# Substitutions in an antibody Fv designed against a bacterial cold-shock domain

The surface covered by this binder was a patch of aromatic side chains on β-strands, bordered by a short helix and by loops bearing lysine, glutamine and arginine. It belonged to a bacterial protein containing a cold-shock domain (CSD). All structures and binding outcomes here were computed, not measured.

Target sequence: MLGKVKWFSKQKGYGFIEGDHGQDIFVHFSSIMGDGFRTLEEGQGVEFDIVQGPRGDQASNVQAR

Starting Fv: VH: EVQLVQSGAEVKKPGASVKVSCKASGYTFTDYSMHWVRQAPGQGLEWIGGILPFFGVAYYRRKFQGRVTMTADTSTSTVYMELSSLRSEDTAVYYCARILGPIDSYYSPLAYWGQGTLVTVSS VL: DVQVTQSPSSLSASVGDRVTITCRSSQSLYDDDDDNSLSWYLHKPGKAPQLLIYDVSNRESGVPDRFSGSGSGTDFTLTISSLQPEDFATYYCLQRFMPLYTFGQGTKVEIK

Predicted complex (target, then binder):
């Protein structure tokens, strides 16, 4: 799935991606591809998978595009 | 009153796994992250990782990545830490600890601690 | 990963002494946002760690005023103005750098 980063907090290590239909999708830094502490920037294009969490859809295998 | 009550001491053989529980009470369980910290004999405190029960997401220090799994059961307000492929170096007292402020705050030290769980790994 | 180094590793002191423990982080403020945080803990064998100071200088509830914290950037200090018998323990600083936590190696304060 393609989306755009709505916001991401380095301090909290999480944020939200806006999906193709304008939906907000939770992203945690541990779901971003790579090593160590990974971050995203507001407005950054991303590719990701959807998984189900206790509060709804969450991003997985997140990569910058 | 915030209370964190951990499961009892464990004795394990190398190569086995251990699962330690931490039952929380006295606060809204999903508002705060829970963390695990250990101390091996003669060593300092070591942060292992944390879990965000609201989101069901855990994250770990790189050293433990691949051997540790943290989970939360919101129906019982309980966090679990499972450490696999145990070695003698994993002998330690394991603590759960809750952050001082809610997960949406800017700063959160580890303010409330469980009593500790001794895990002994011996052949 | 961020490294946090305490100094000294141990010290011997008498009741009534002023004790100073330093904590140094490998990560500079110039490399990141101002949201780094540092806390200080007291730990005695057989007991859980106890939070003393958070956000560099804020004393936790119930902590005596002889404990104070200061510092900025990469260098931080815990001061005990007049050491009491109950203060013989191991002290740790804890840095939260982004969502990750790193303890210093500890400073053991022993009776002289």
């Amino acid at each position: 799935m393609l989306g755009k980063v709505k916001w991401f907090s380095k301090q909290k290590g999480y944020g939200f991606i806006e999906g193709d239909h304008g939906q907000d999708i939770f992203v945690h830094f541990s779901s971003i591809m790579g090593d160590g502490f990974r971050t995203l920037e507001e407005g950054q294009g991303v590719e990701f998978d959807i998984v189900q969490g206790p509060r709804g859809d969450q991003a997985s295998n997140v990569q910058a595009r | 009153e915030v209370q964190l009550v951990q499961s009892g001491a464990e004795v394990k053989k190398p190569g086995a796994s251990v699962k330690v529980s931490c039952k929380a009470s006295g606060y809204t369980f999903t508002d705060y992250s829970m963390h695990w910290v250990r101390q091996a004999p003669g060593q300092g405190l070591e942060w292992i990782g944390g879990i965000l029960p609201f989101f069901g997401v855990a994250y770990y220090r790189r050293k433990f990545q691949g051997r540790v799994t943290m989970t939360a059961d919101t129906s019982t307000s309980t966090v679990y830490m499972e450490l696999s492929s145990l070695r003698s170096e994993d002998t330690a007292v394991y603590y759960c600890a809750r952050i001082l402020g809610p997960i949406d705050s800017y700063y959160s030290p580890l303010a409330y601690w469980g009593q500790g769980t001794l895990v002994t790994v011996s052949s | 990963d961020v490294q946090v180094t305490q100094s000294p590793s141990s010290l011997s002191a008498s009741v009534g002494d002023r004790v100073t423990i330093t904590c140094r982080s490998s990560q500079s403020l110039y490399d990141d946002d101002d949201d780094n945080s540092l806390s200080w803990y007291l730990h005695k064998p057989g007991k859980a760690p106890q939070l003393l100071i958070y956000d560099v200088s804020n004393r936790e509830s119930g902590v005596p005023d002889r404990f104070s914290g200061s510092g900025s950037g990469t260098d931080f200090t815990l001061t005990i103005s007049s050491l009491q018998p109950e203060d013989f323990a191991t002290y740790y600083c804890l840095q939260r750098f982004m969502p990750l936590y790193t303890f210093g190696q500890g400073t053991k304060v022993e009776i002289k």

Binder residues carry H: or L: for the heavy or light chain, and target residues have no prefix. Numbering is sequential along each chain. Every design was built on the baseline, the best sequence up to that point, and compared with it.

## H:D104W + L:L100G

In CDR-H3, H:Asp104 made a backbone hydrogen bond with Lys12, while L:Leu100 in CDR-L3 grazed Phe29 and Phe37. With tryptophan and glycine in their places, predicted affinity fell sharply relative to the baseline. No reliable binding pose emerged. Added bulk in one loop or added flexibility in the other could have been responsible.

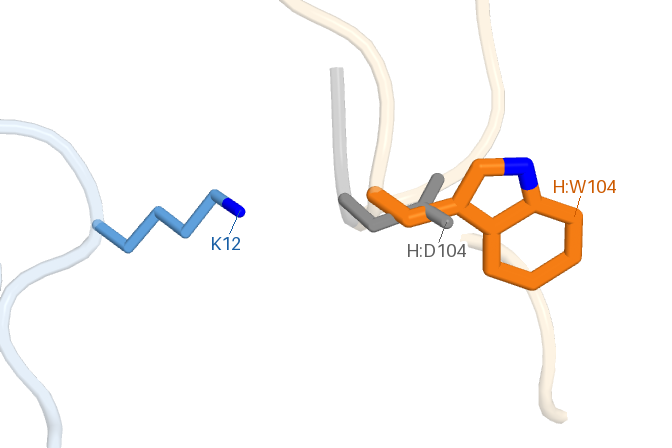
H:D104W overlaid on the baseline pose near Lys12, with the old side chain gray, the new one orange and the target blue. Throughout, dashed lines are the polar contacts of just the one model drawn; a bond that most other predictions lack is treated as absent in the text.

## L:D33Q

This substitution removed a negative charge from CDR-L1, where L:Asp33 had no lasting contact with the target. The prediction was a probable wash. Glutamine found no steady partner either, and aspartate was retained.

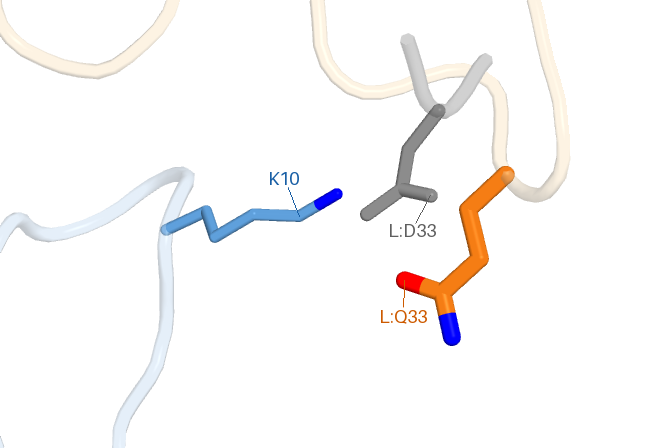
L:D33Q shown with Lys10.

## H:F54W

H:Phe54 in CDR-H2 lay against Arg55, and tryptophan enlarged its ring. In modelled binding, the design tied with the baseline. Tryptophan rested on the same arginine, suggesting that either aromatic face suited this cationic neighbor. Phenylalanine stayed.

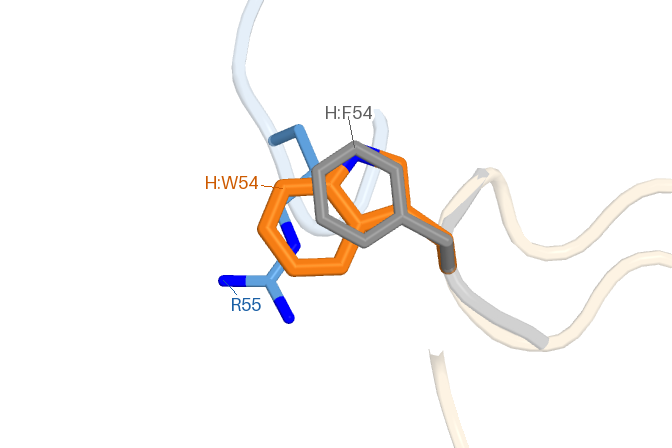
H:F54W beside Arg55.

## H:S105F

H:Ser105 in CDR-H3 brushed Gln11 and Lys12. Replacing it with phenylalanine gave a computed outcome that was negative for binding. The ring only skimmed Lys12, so it probably brought hydrophobic bulk to a polar edge with little packing in return.

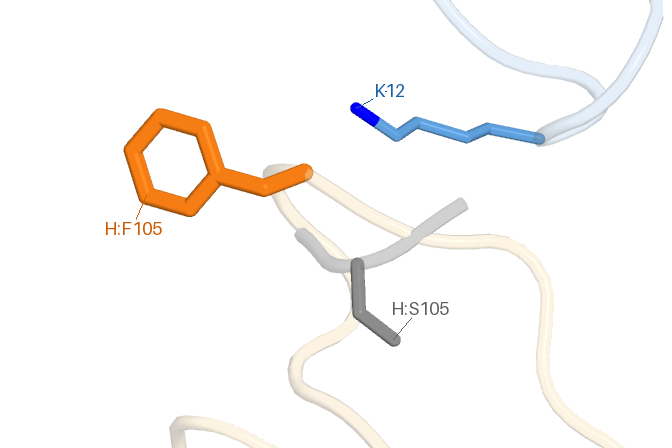
H:S105F near Lys12.

## L:D35I

L:Asp35 in CDR-L1 lay just within reach of Gln11. With isoleucine there, predicted binding was steady. The new side chain did pack against Gln11, but the closer contact brought no evident benefit and was not carried forward.

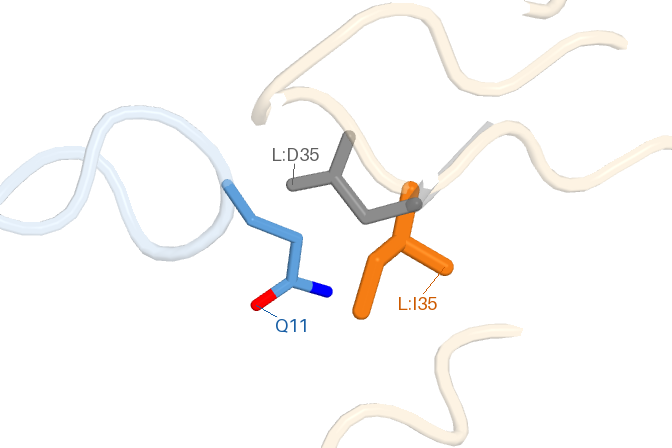
L:D35I beside Gln11.

## H:F55V

H:Phe55 in CDR-H2 nestled against Tyr14 and Phe26 and made a backbone hydrogen bond with Gln58. For the valine design, expected affinity dropped far below the baseline. The complex could not be modelled with confidence. A short, branched side chain probably could not fill the space that a ring had occupied against the target's aromatics.

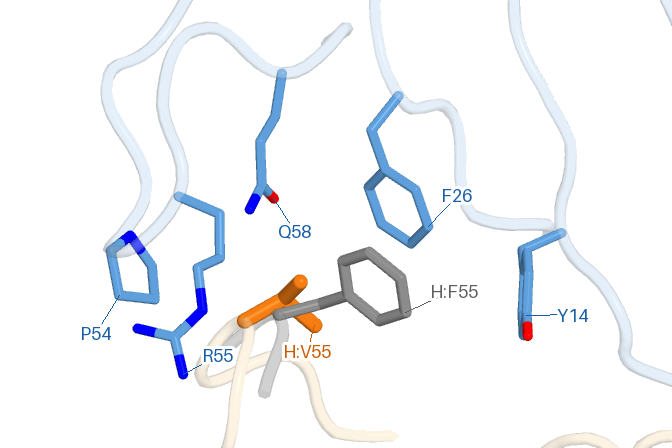
H:F55V overlaid on the baseline pose among Tyr14, Phe26, Pro54, Arg55 and Gln58.

## H:F55Y + H:Y107L

Here H:Phe55, against Tyr14 and Phe26, gained a hydroxyl, while H:Tyr107, a CDR-H3 residue without steady target contact, became leucine. The prediction was a probable improvement, and the pair entered the baseline.

H:Tyr55 kept the Phe26 packing and the backbone bond with Gln58, though not the Tyr14 contact in this model. H:Leu107 had no steady partner. These contacts did not explain the gain, and neither substitution could be credited alone.

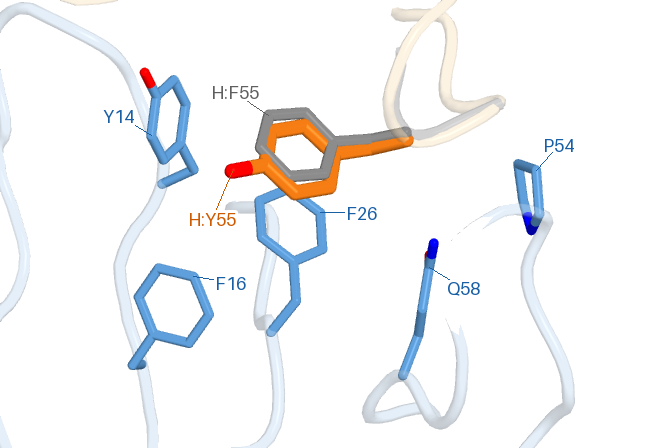
H:F55Y among Tyr14, Phe16, Phe26, Pro54 and Gln58.

## H:S105I + L:M98Y

H:Ser105 now made a backbone hydrogen bond with Lys12, and L:Met98 in CDR-L3 leaned on Lys10 and Phe37. When they became isoleucine and tyrosine, the predicted advantage went to the baseline by a wide margin. No dependable pose was found. Both side chains had grown, so crowding was plausible at either site; at H:105 it would echo the phenylalanine result.

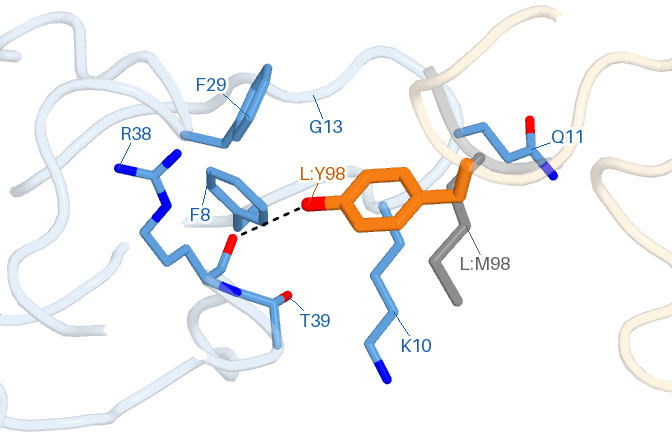
L:M98Y with target residues including Lys10, Gln11, Gly13 and Phe29.

## L:M98N

L:Met98, touching Lys10 and Phe37, was next exchanged for the shorter, polar asparagine. The computed outcome was positive for binding, and this design became the baseline. Asparagine preserved both contacts, and H:Tyr106 gained packing against Lys12. A compact amide may have suited the polar rim better than methionine, letting the neighboring loops settle.

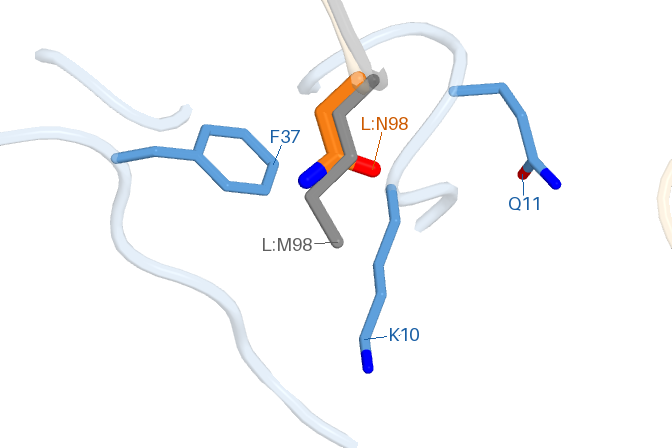
L:M98N with Lys10, Gln11 and Phe37.

## H:D104T + H:Y106P

In this baseline H:Asp104 lightly touched Lys12 and Tyr14, while H:Tyr106 lay across Gln11 and Lys12. With threonine and proline substituted, predicted binding was lower. H:Thr104 made a backbone hydrogen bond with Lys12 and H:Pro106 one with Gln11, but the tyrosine's packing was gone. That loss, the missing charge or proline's rigidity might each have contributed.

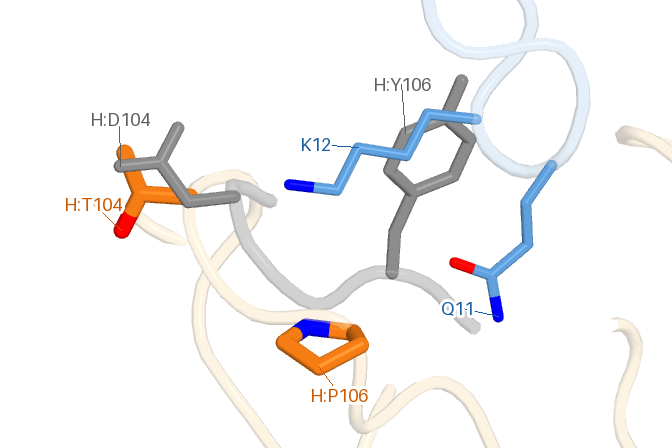
H:D104T + H:Y106P near Gln11 and Lys12, with the baseline binder overlaid on the new pose.

## H:D104G

Glycine removed the side chain of H:Asp104, which had only glancing contact with Lys12 and Tyr14. Modelled affinity fell steeply relative to the baseline. Glycine still grazed Lys12, and H:Val57 picked up Phe26, so contacts alone did not account for the drop. Aspartate may have attracted the lysine-rich loop from a distance or helped shape CDR-H3, consistent with the losses in both paired designs that replaced it.

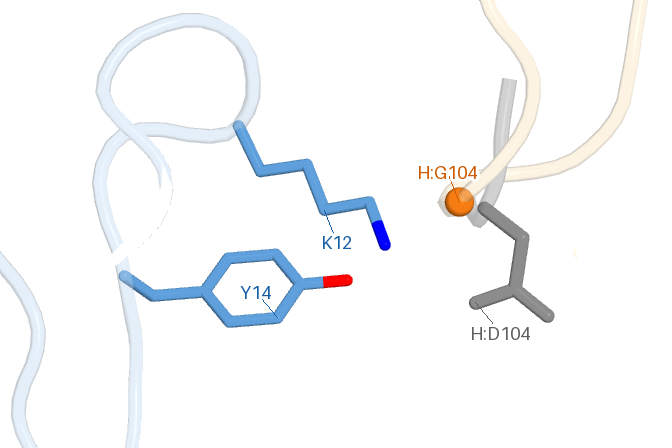
H:D104G near Lys12 and Tyr14.

## H:Y55R

In the baseline model H:Tyr55 touched both Tyr14 and Phe26 and held its backbone bond with Gln58. Arginine in its place was predicted to be a probable impairment, and a severe one. The binder could not be placed reliably. Together with the valine result, this suggested that the site called for an aromatic ring; a positive charge near Arg55 may have added to the cost.

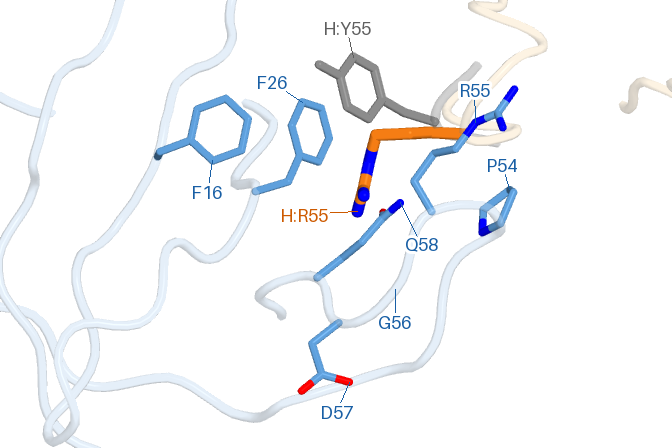
H:Y55R overlaid on the baseline pose, with target residues including Phe16, Phe26, Arg55 and Gln58.

## L:R96T

L:Arg96 in CDR-L3 had originally hydrogen-bonded to the backbone of Gln11 but by now scarcely reached it. With threonine substituted, the predicted advantage went to the new design, which became the baseline.

Threonine also only brushed Gln11. Elsewhere, H:Ser108 gained a hydrogen bond to Gln11, L:Pro99 met Lys12 and L:Leu100 met Phe29, while L:Asn98 lost Lys10. Removing a long, positive side chain may have eased the approach to the target's lysine-bearing loop.

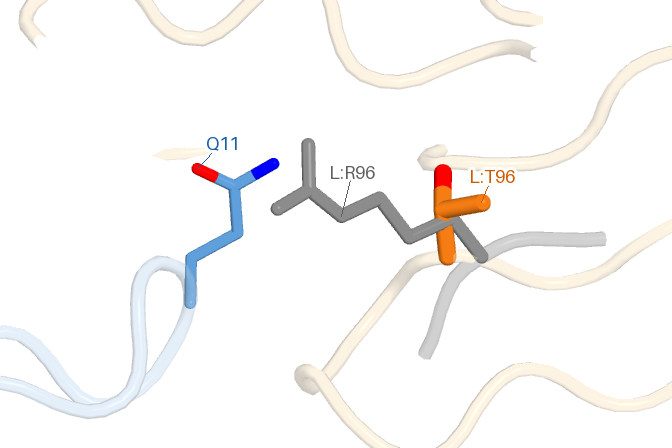
L:R96T near Gln11.

## H:I103F + L:P99Q

H:Ile103 in CDR-H3 made a backbone hydrogen bond with Tyr14, and L:Pro99 in CDR-L3 sat against Lys12, Gly13, Phe29 and Phe37. With phenylalanine and glutamine in their places, the computed outcome was negative for binding.

The pose shifted, and H:Phe103 merely grazed Lys12 and Tyr14. L:Gln99 kept both phenylalanines but traded Lys12 and Gly13 for Arg38, hydrogen-bonding to its backbone. H:Leu52 moved from Tyr14 to His28, and CDR-H3 formed new bonds to the backbone of Lys10 and Gln11, while H:Ser108 lost its Gln11 bond and L:Asn98 lost Phe37. The rearranged interface apparently fitted less well, though either substitution could have caused it.

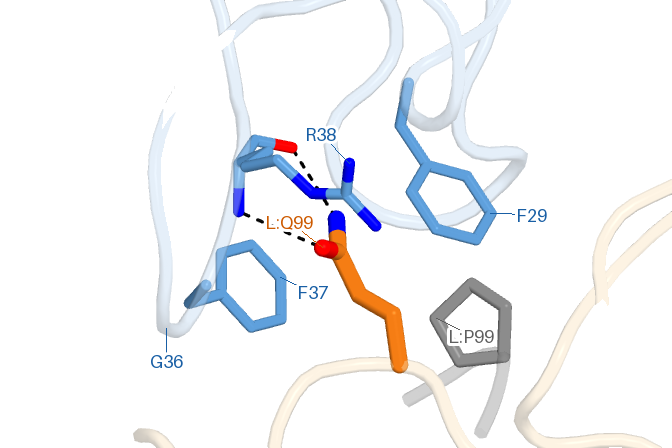
L:P99Q with Phe29, Gly36, Phe37 and Arg38, the baseline binder overlaid on the new pose.

## H:Y106I

H:Tyr106 rested on Gln11. With isoleucine there, predicted binding was much lower. Yet isoleucine made a backbone-to-backbone hydrogen bond with Gln11 and touched Lys12, Gly13, Phe29 and Phe37, while H:Asp104 gained a salt bridge to Lys12 and H:Tyr55 regained Tyr14.

Against these gains, H:Leu52 lost its packing on Tyr14, and H:Ile103 and H:Ser108 lost their hydrogen bonds. Isoleucine had reached the patch that L:Pro99 used in the baseline, perhaps pulling CDR-H3 out of a more favorable arrangement.

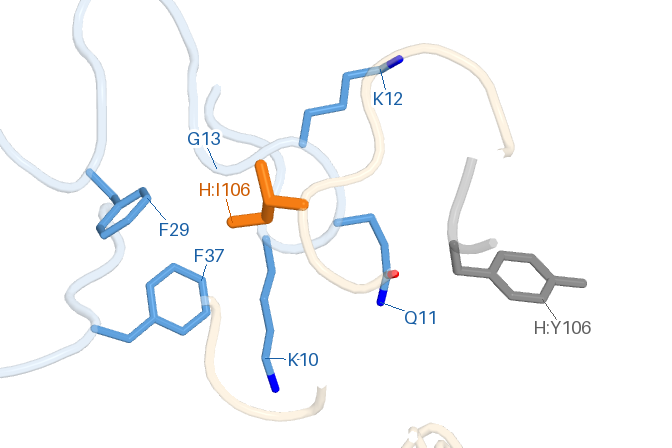
H:Y106I with Lys10, Gln11, Lys12, Gly13, Phe29 and Phe37, the baseline binder overlaid on the new pose.

## The final design: H:F55Y + H:Y107L + L:R96T + L:M98N

The best design carried these four substitutions. It was predicted to bind far better than the starting Fv, and its interface was modelled with confidence.

Final Fv: VH: EVQLVQSGAEVKKPGASVKVSCKASGYTFTDYSMHWVRQAPGQGLEWIGGILPFYGVAYYRRKFQGRVTMTADTSTSTVYMELSSLRSEDTAVYYCARILGPIDSYLSPLAYWGQGTLVTVSS VL: DVQVTQSPSSLSASVGDRVTITCRSSQSLYDDDDDNSLSWYLHKPGKAPQLLIYDVSNRESGVPDRFSGSGSGTDFTLTISSLQPEDFATYYCLQTFNPLYTFGQGTKVEIK

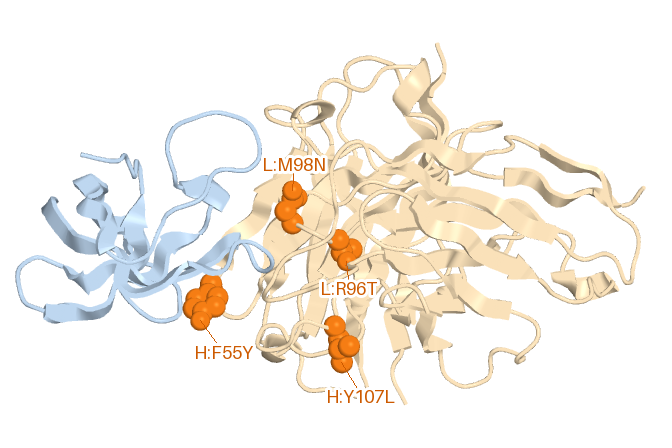
The final complex, with the target pale blue, the binder pale orange and the substituted side chains as orange spheres.

## What this target wanted from a binder

On the strand face, the predictions favored a hydrophobic CDR-H2. H:55 needed an aromatic ring against Phe26, with valine and arginine both strongly disfavored. Around it, H:Leu52 covered Tyr14, H:Val57 and H:Tyr59 covered His28, and either phenylalanine or tryptophan served at H:54 against Arg55.

In CDR-L3, they favored keeping L:Pro99 and L:Leu100 against Phe29 and Phe37, although each was changed only in a pair. Beside them, compact, neutral, polar residues were preferred: threonine over arginine at L:96, and asparagine over methionine at L:98.

Along Gln11 and Lys12, they favored aspartate at H:104, a small serine at H:105 and tyrosine at H:106, with H:Ser108 hydrogen-bonding to Gln11. The changes to avoid there were removing the aspartate, adding hydrophobic bulk at H:105, and gaining new contacts at the expense of the existing ones with Tyr14 and Gln11.